The target is a SIS domain-containing protein from Bacilli.

Target sequence: MEVDKINRITSVLQDRPRIYIFAKGLSKHAAQYIKYLYTMSGFFVEFPEDYQYRQAAAVHIQSTDIVFILTYGGHDIELIQIARQLKNTNQVQMLVSITGADNNIIQNMSDINLYIFTDEIEIASLDITSRISTIAIMELILYQYMENKNKQM

Starting binder: MDEDDEAEIERLFEELQQVLARFADRLDDLARHGDGDEEELIEIIREKYREILAVLRKFSENSSSSSVASAISVLLNKFEAALKIFEESQ

Predicted structure:
Amino acid sequence: MEVDKINRITSVLQDRPRIYIFAKGLSKHAAQYIKYLYTMSGFFVEFPEDYQYRQAAAVHIQSTDIVFILTYGGHDIELIQIARQLKNTNQVQMLVSITGADNNIIQNMSDINLYIFTDEIEIASLDITSRISTIAIMELILYQYMENKNKQM
Amino acid sequence: MDEDDEAEIERLFEELQQVLARFADRLDDLARHGDGDEEELIEIIREKYREILAVLRKFSENSSSSSVASAISVLLNKFEAALKIFEESQ
């Protein structure tokens, strides 16, 4: 089931879309790592780090772009507004969210939602373990993209 | 989980944060110089998980708390599986 979601994302990545990453607070460090990782793989990646830059980026997203929203709780008002805008205007190739497994509004607005599952020790250190887990998901997506590309050569 | 367990967990997470920061810096350096290839990126990912696992094993082996050691084993299993995926790409 998660394999099907990853395959759908990597299929979009084969067209080399511009990538937007939206993340706030504790997710910023994961987003920066992911930006470096995907940039090294040849993608054009935008990670607007401030409110003004996130708002400006959301206006410029085009129907050929892919958007990742990284938010554990899924309750951040600004990220919800961005997700709602992208869904209502249908202006993005694919909207992907990575969230905790609790029910949240952002997963319902996303084309694909991928869950981070946590246990008690991970909850106690949500900052670092959720960062590592989010990065792992994005690394798996990139790895599958590389595998698919290399098989087609 | 008592105060001693919480302090031990905090030290573990501080070390994991340092591992992640070092690898973020390595990726930033490669991005600035434009010279990483796919094999180098995959090897950096493997090294990151090896260091995460080494930190987890250190804390598991040195813990006198069976509760902390058991909780760390869950993380060990999770990140051992992740490393295995990337090692199979060779």

All structures and binding effects described here come from computation, not from measurement.

## Variant 1: F13M, F23W, L41R

In the starting binder, Phe13 rests against target Ile121, Ser125, Ile128 and Thr129, Phe23 grazes target Tyr33, and Leu41 meets target Met40. The variant is predicted to be strongly affinity-lowering.

It cannot be placed reliably on the target, so there are no new contacts to read. A charged arginine beside a methionine is a plausible problem, but any of the mutations could be responsible.

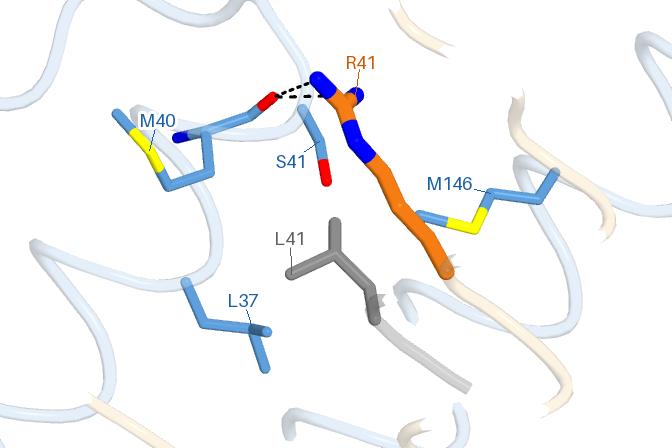
L41R near target Leu37, Met40, Ser41 and Met146, with the old side chain gray, the new one orange and target residues blue. In every panel, a dashed line is a polar contact in that particular model; the text goes by what most predictions agree on, which may be fewer bonds.

## Variant 2: L20Y, K48T

Binder Leu20 touches target Arg131, while Lys48 lies against target Tyr33 and forms a salt bridge with Glu139. The predicted call: much worse.

Again, no dependable pose emerges. Threonine cannot replace lysine's reach or charge, and tyrosine needs more room than leucine, so both are suspects.

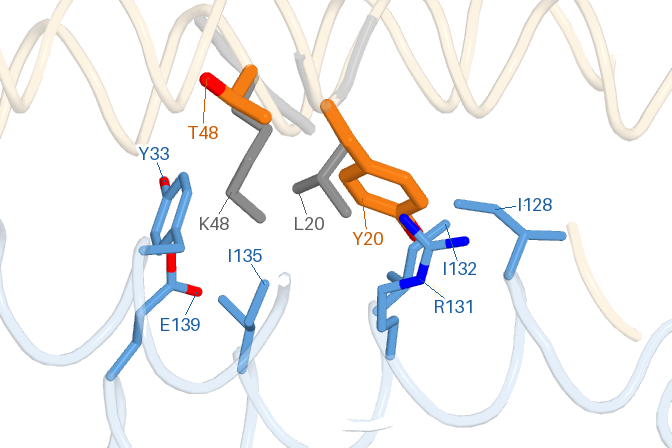
L20Y and K48T laid onto the earlier pose, near target Tyr33, Arg131, Ile135 and Glu139.

## Variant 3: K48A, K78R, F79M

Besides removing binder Lys48, this changes Lys78, which pairs with target Glu122, and Phe79, which contacts target Ile132. With these mutations, the binder is expected to bind far less strongly.

The pose shifts. Ala48 only brushes target Tyr33 and Glu139, Arg78 moves to target Phe117, and Met79 reaches target Phe117, Ile132 and Ala136. Losing both salt bridges may outweigh the added nonpolar contact.

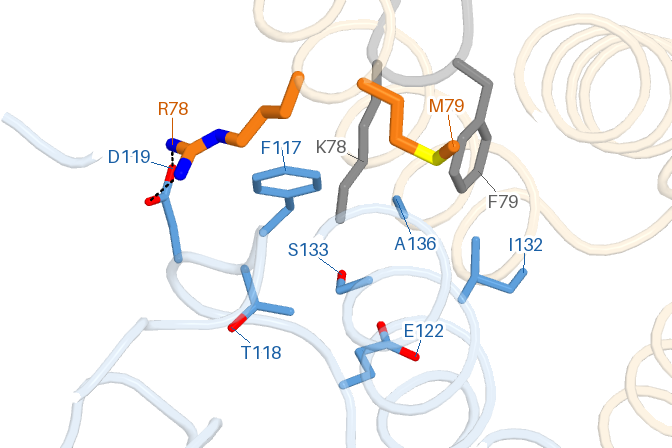
K78R and F79M near target Phe117, Glu122, Ile132 and Ala136.

## Variant 4: L41I, K78E, S89P

Binder Leu41 contacts target Met40, Lys78 pairs with target Glu122, and Ser89 touches target Tyr143. This variant is predicted to lower affinity.

Ile41 adds target Ser41 and Met146, but Glu78 loses the salt bridge and Pro89 has no lasting contact. Reversing a charge near Glu122 probably hurts, and proline may fray the end of helix 3.

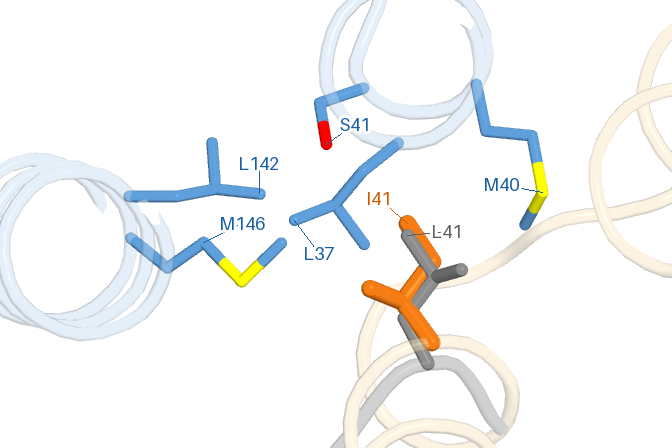
L41I near target Met40, Ser41 and Met146.

## Variant 5: F13D, D28E

Both mutations sit in binder helix 1, where Phe13 covers target Ile121, Ser125, Ile128 and Thr129, and Asp28 touches target Tyr36. The computed call: better. This replaces the starting binder as the working design.

Asp13 contacts target Leu126 and Ile128. Glu28 keeps Tyr36 and hydrogen-bonds to target Gln32, while binder Leu20 trades target Arg131 for His29. Glutamate's extra reach and a resettled helix may both help, though neither mutation is tested alone.

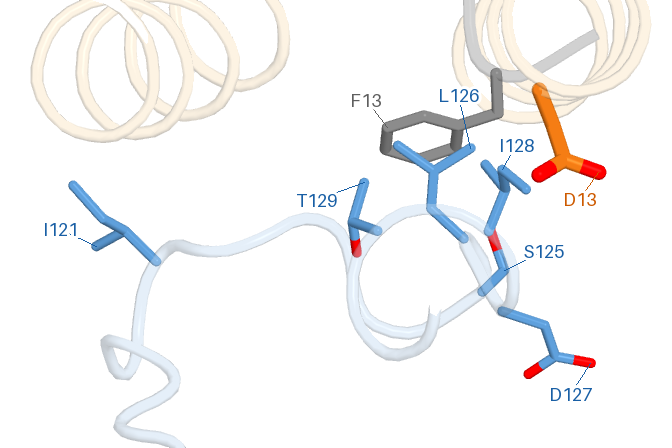
F13D beside target Ile121, Ser125, Leu126 and Ile128.

## Variant 6: Q17D, L27A, I44V

Binder Gln17 touches target Ile128, Leu27 sits against target Tyr33 and Leu37, and Ile44 has no consistent partner. So edited, the binder should bind about as strongly, according to the prediction, and the working design stands.

Asp17 hydrogen-bonds to target Ser27, Ala27 meets target Tyr36, and Val44 skims target Tyr33. New contacts from binder Ala31 to target Thr39 and Met40 may offset the lost bulk.

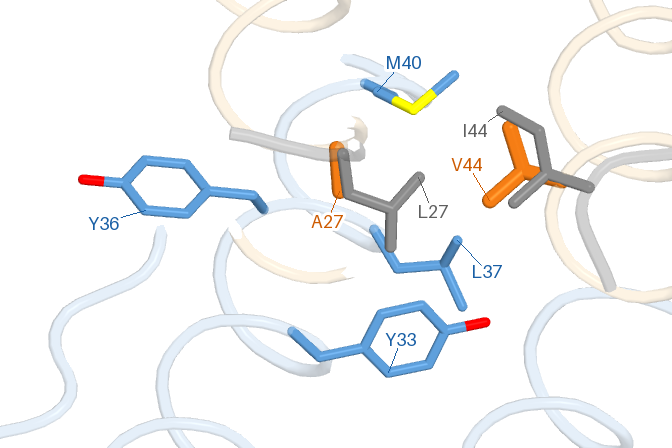
L27A and I44V near target Tyr33, Tyr36, Leu37 and Met40.

## Variant 7: L20Y, A31L

Binder Leu20 now nestles among target His29, Ala30, Tyr33 and Ile135, and Ala31 touches target Tyr36. The pair is predicted to be strongly affinity-lowering.

Leu31 adds target Met40. Tyr20 gains target Ile132 but leaves His29 and Ala30, and binder Ala21 and Ala24 also lose His29. The larger ring may be pushing this stretch of helix 1 out of place.

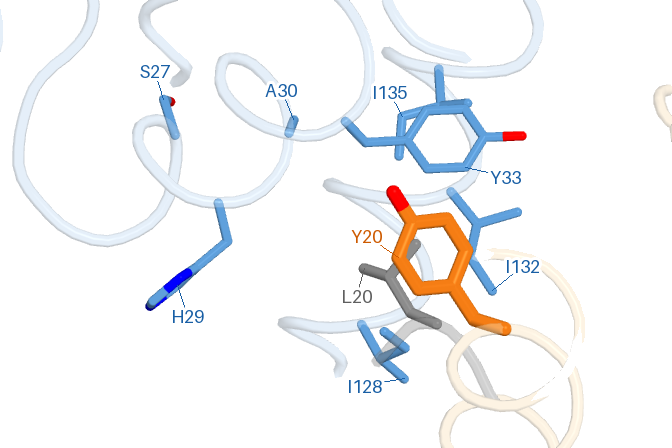
L20Y among target His29, Ala30, Tyr33, Ile132 and Ile135.

## Variant 8: D13E, I85S, F86Y

Binder Asp13 touches target Leu126 and Ile128. In helix 3, Ile85 and Phe86 cover target Leu140 and Tyr143, with Phe86 also reaching Glu139. The predicted call: much worse.

Glu13 swaps target Leu126 for Ser125, Ser85 disengages, and Tyr86 loses target Glu139. Making a nonpolar patch more polar could be costly, but binder Leu20 also loses contacts, so the cause is unclear.

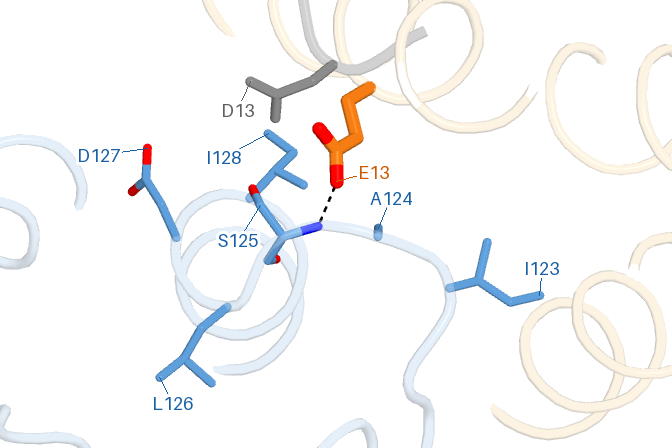
D13E beside target Ser125, Leu126 and Ile128.

## Variant 9: L20Y, L41I

Binder Leu20 occupies its site by target His29 and Tyr33, and Leu41 spans target Leu37, Met40 and Met146. With both changed, binding is predicted to be far weaker.

Tyr20 keeps leucine's partners this time, yet binder Ala24 and Asp25 lose hydrogen bonds to target Gln32. Ile41 touches only target Met40 and Ser41. Three different combinations containing L20Y have now fared badly, suggesting that tyrosine fits poorly there.

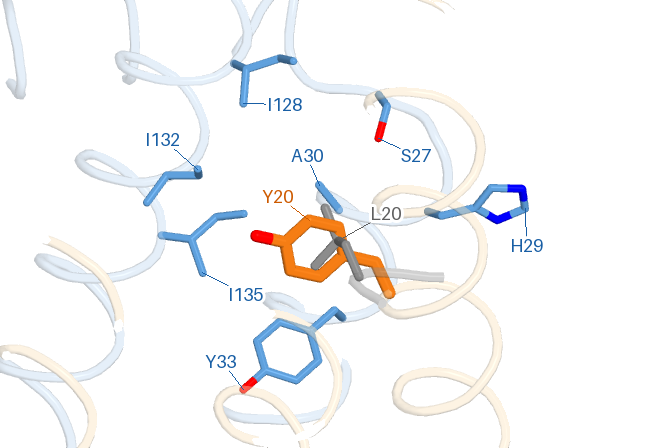
L20Y near target His29, Ala30, Tyr33 and Ile135.

## Variant 10: Q17W, A21Y, E28P

Binder Gln17 touches target Ile128, Ala21 meets target His29, and Glu28 engages target Gln32 and Tyr36. The variant is modelled as strongly affinity-lowering.

Trp17 reaches target His29 and Arg131, but Tyr21 hardly meets His29 and Pro28 loses its contacts. Binder Leu20 also leaves target His29 and Ala30. The two large rings may crowd this face, while proline probably disturbs the helix.

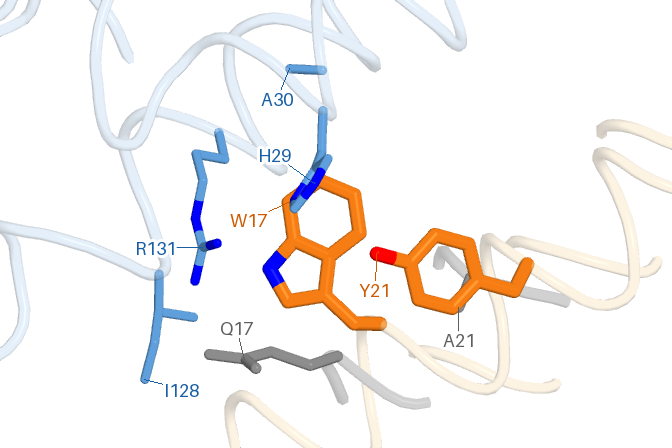
Q17W and A21Y near target His29, Ala30, Ile128 and Arg131.

## Variant 11: L16T, L27K, S70F

Binder Leu16 lies against target Ile128, Leu27 contacts target Tyr33 and Leu37, and Ser70 grazes target Ile121. The computed call: much worse.

In a shifted pose, Phe70 settles against Ile121, but Thr16 makes only slight contact and Lys27 none that persists. Since alanine was tolerated at position 27, a charge on this nonpolar patch may matter more than losing leucine.

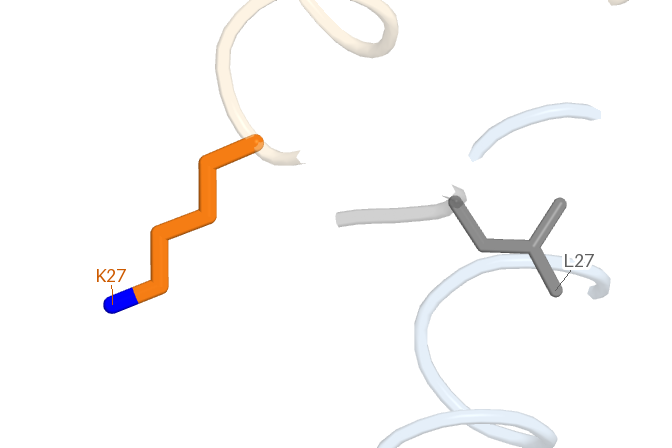
L27K, with the old binder laid onto the new pose and no target residue close enough to draw.

## Variant 12: L75R, K78Q

In the working design, binder Leu75 touches target Thr129 and Lys78 hydrogen-bonds to target Ser133. After these mutations, the binder is expected to bind about as strongly, and neither is kept.

Arg75 hydrogen-bonds to Thr129 and reaches target Thr118, while Gln78 bonds to the backbone of target Phe117. This region seems to accept long polar side chains that find partners.

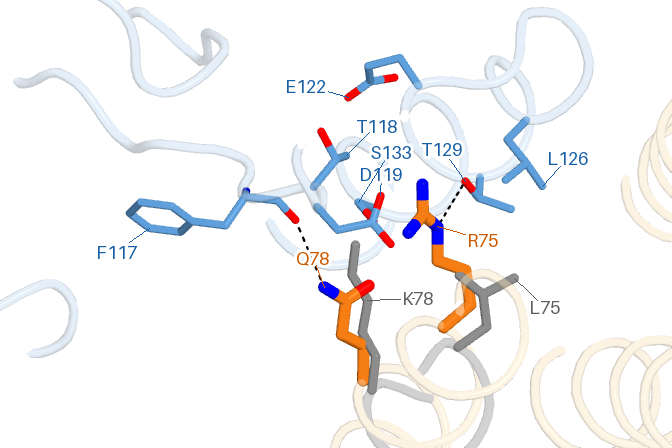
L75R and K78Q near target Phe117, Thr118, Thr129 and Ser133.

## Variant 13: A31L, I52M, S67K

Binder Ala31 touches target Tyr36, Ile52 contacts target Ile132, and Ser67 has no regular partner. The variant is predicted to be affinity-enhancing and becomes the working design.

Leu31 covers target Tyr36, Thr39 and Met40, Met52 keeps Ile132, and Lys67 stays unengaged. Binder Asp13 also gains a salt bridge to target Arg131. Fuller nonpolar coverage by Leu31 is a plausible contributor, though not an isolated one. If it helps, L20Y probably masked the benefit in variant 7.

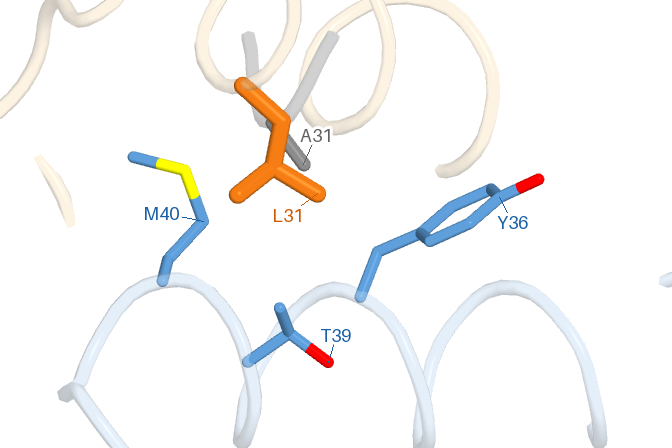
A31L against target Tyr36, Thr39 and Met40.

## Variant 14: E38D, I85T

Binder Glu38 touches target Met146, pairs with Lys149 and hydrogen-bonds to Asn150. Ile85 now only skims target Leu140. The predicted call: about the same, so the working design stays.

Asp38 gives up Asn150 but keeps the rest, and Thr85 remains marginal. The lost hydrogen bond appears dispensable.

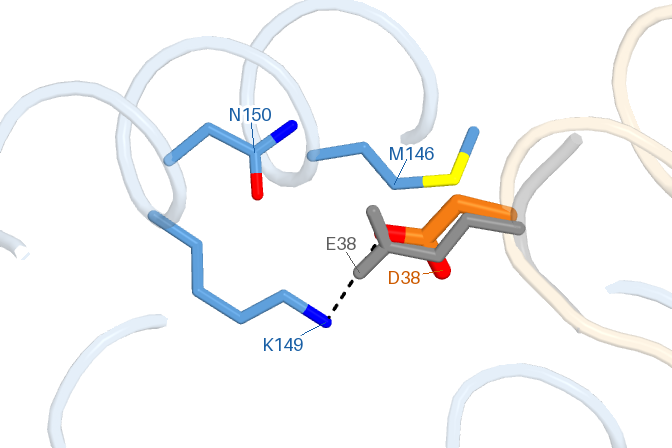
E38D near target Met146, Lys149 and Asn150.

## Variant 15: F23L, L30M, Y49W

Binder Phe23 contacts target Tyr33, Leu30 meets target Met40, and Tyr49 hydrogen-bonds to target Glu139. With these mutations, predicted binding is about as strong, and they are not carried forward.

Leu23 and Met30 keep the same partners. Trp49 preserves the hydrogen bond and adds target Ile132 and Ala136. Each replacement retains the original chemistry, which likely explains the tolerance.

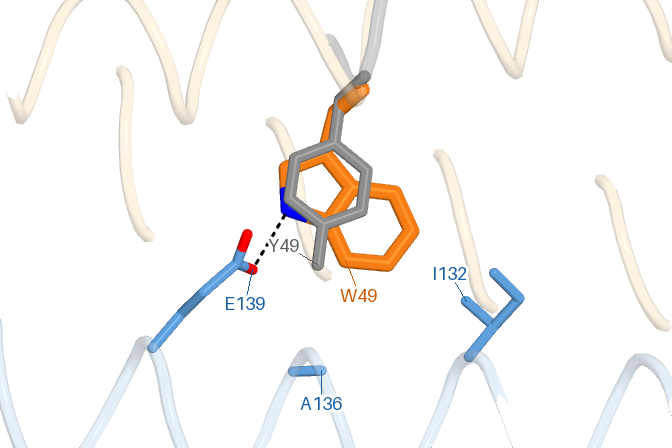
Y49W near target Ile132, Ala136 and Glu139.

## Variant 16: L31V, E38R, S89L

Binder Leu31 covers target Tyr36, Thr39 and Met40, Glu38 engages target Met146, Lys149 and Asn150, and Ser89 touches target Tyr143. The variant is computed to be roughly affinity-preserving, leaving the working design unchanged.

Val31 loses Tyr36, while Leu89 keeps Tyr143 and hydrogen-bonds to it through the backbone. Arg38 retains Met146 and pairs with target Glu147 instead. The charge reversal is probably tolerated because the target offers partners of both signs here.

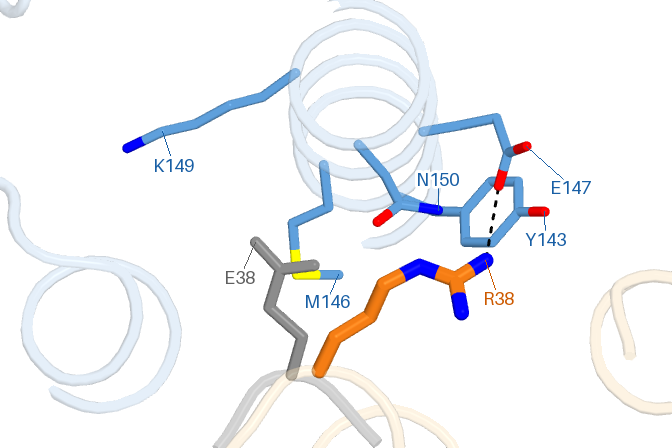
E38R near target Met146, Glu147, Lys149 and Asn150.

## Variant 17: Q17P, E28G, I45L

Binder Gln17 now hydrogen-bonds to target Ser27 and touches Arg131. Glu28 meets target Tyr36, and Ile45 contacts target Leu37 and Glu139. The predicted call: much worse.

The pose shifts, with Pro17 against target Ile128, Gly28 scarcely in contact and Leu45 losing Leu37. Binder Asp13 loses its salt bridge too. Proline and glycine both disfavor helices, so a weakened helix 1 is a likely cause.

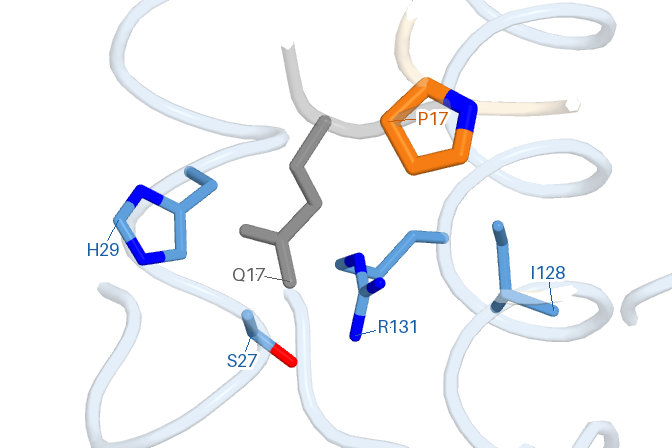
Q17P near target Ser27, His29, Ile128 and Arg131.

## Variant 18: M1F, A24F, K48Q

Binder Met1 touches target Ala124, Ala24 tucks against target Gln32, Tyr33 and Tyr36, and Lys48 engages target Tyr33 and Glu139. So edited, the binder is expected to bind far less strongly.

Phe1 only brushes Ala124, Phe24 retains just Tyr33, and Gln48 cannot form the salt bridge. Phenylalanine may be too large for position 24. Every replacement of Lys48 has also accompanied a large drop, though always alongside other mutations.

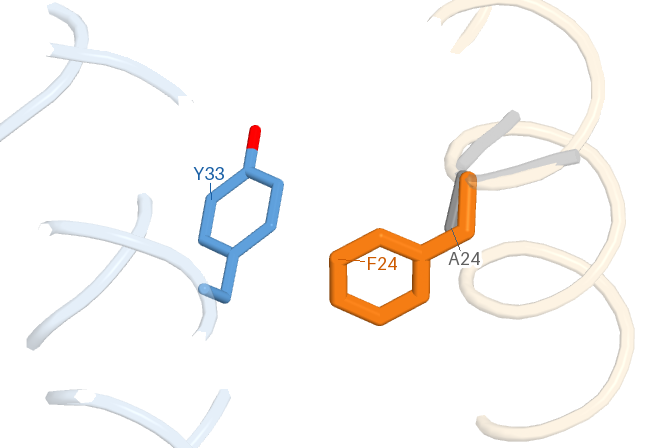
A24F by target Tyr33, with the old binder laid onto the new pose.

## What the predictions favor

The best design is variant 13, which carries F13D, D28E, A31L, I52M and S67K. It has a confidently modelled interface and is predicted to bind far better than the starting binder.

Final binder: MDEDDEAEIERLDEELQQVLARFADRLEDLLRHGDGDEEELIEIIREKYREMLAVLRKFSENSSSSKVASAISVLLNKFEAALKIFEESQ

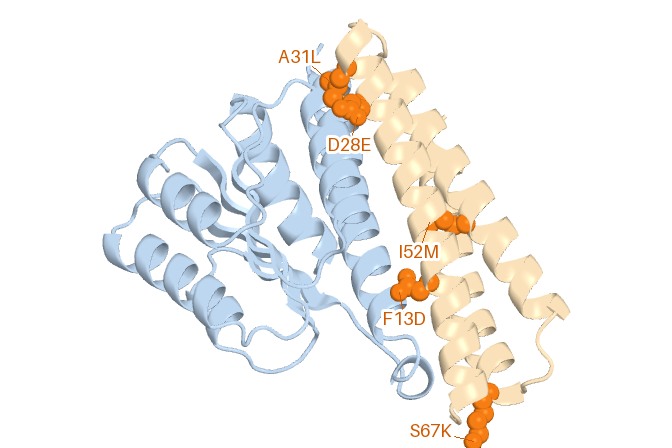
The whole final complex, with the target pale blue, the binder pale orange and side chains that differ from the start as orange spheres.

The predictions favor an unbroken helix 1 with modestly sized nonpolar side chains. Binder Leu20 fits by target His29, Ala30 and Ile135, and the small Ala24 sits against target Gln32, Tyr33 and Tyr36. Positions 27, 30, 31 and 41 suit aliphatic residues or methionine along the target's Tyr33 to Met40 stretch. Binder Leu16 covers target Ile128, Met52 and Phe79 cover target Ile132, and Phe86 meets target Tyr143.

Among polar contacts, they favor binder Lys48 and a hydrogen-bonding aromatic at position 49, both facing target Glu139. Binder Asp13 pairs with target Arg131, and Glu28 lies against target Tyr36. Position 38 accepts either charge, and positions 75 and 78 tolerate arginine and glutamine together.

The changes to avoid, all inferred from combined mutations, are large rings at binder positions 20, 21 and 24, positive charges at 27 and 41, glutamate at 78, loss of Lys48, and proline or glycine within helix 1.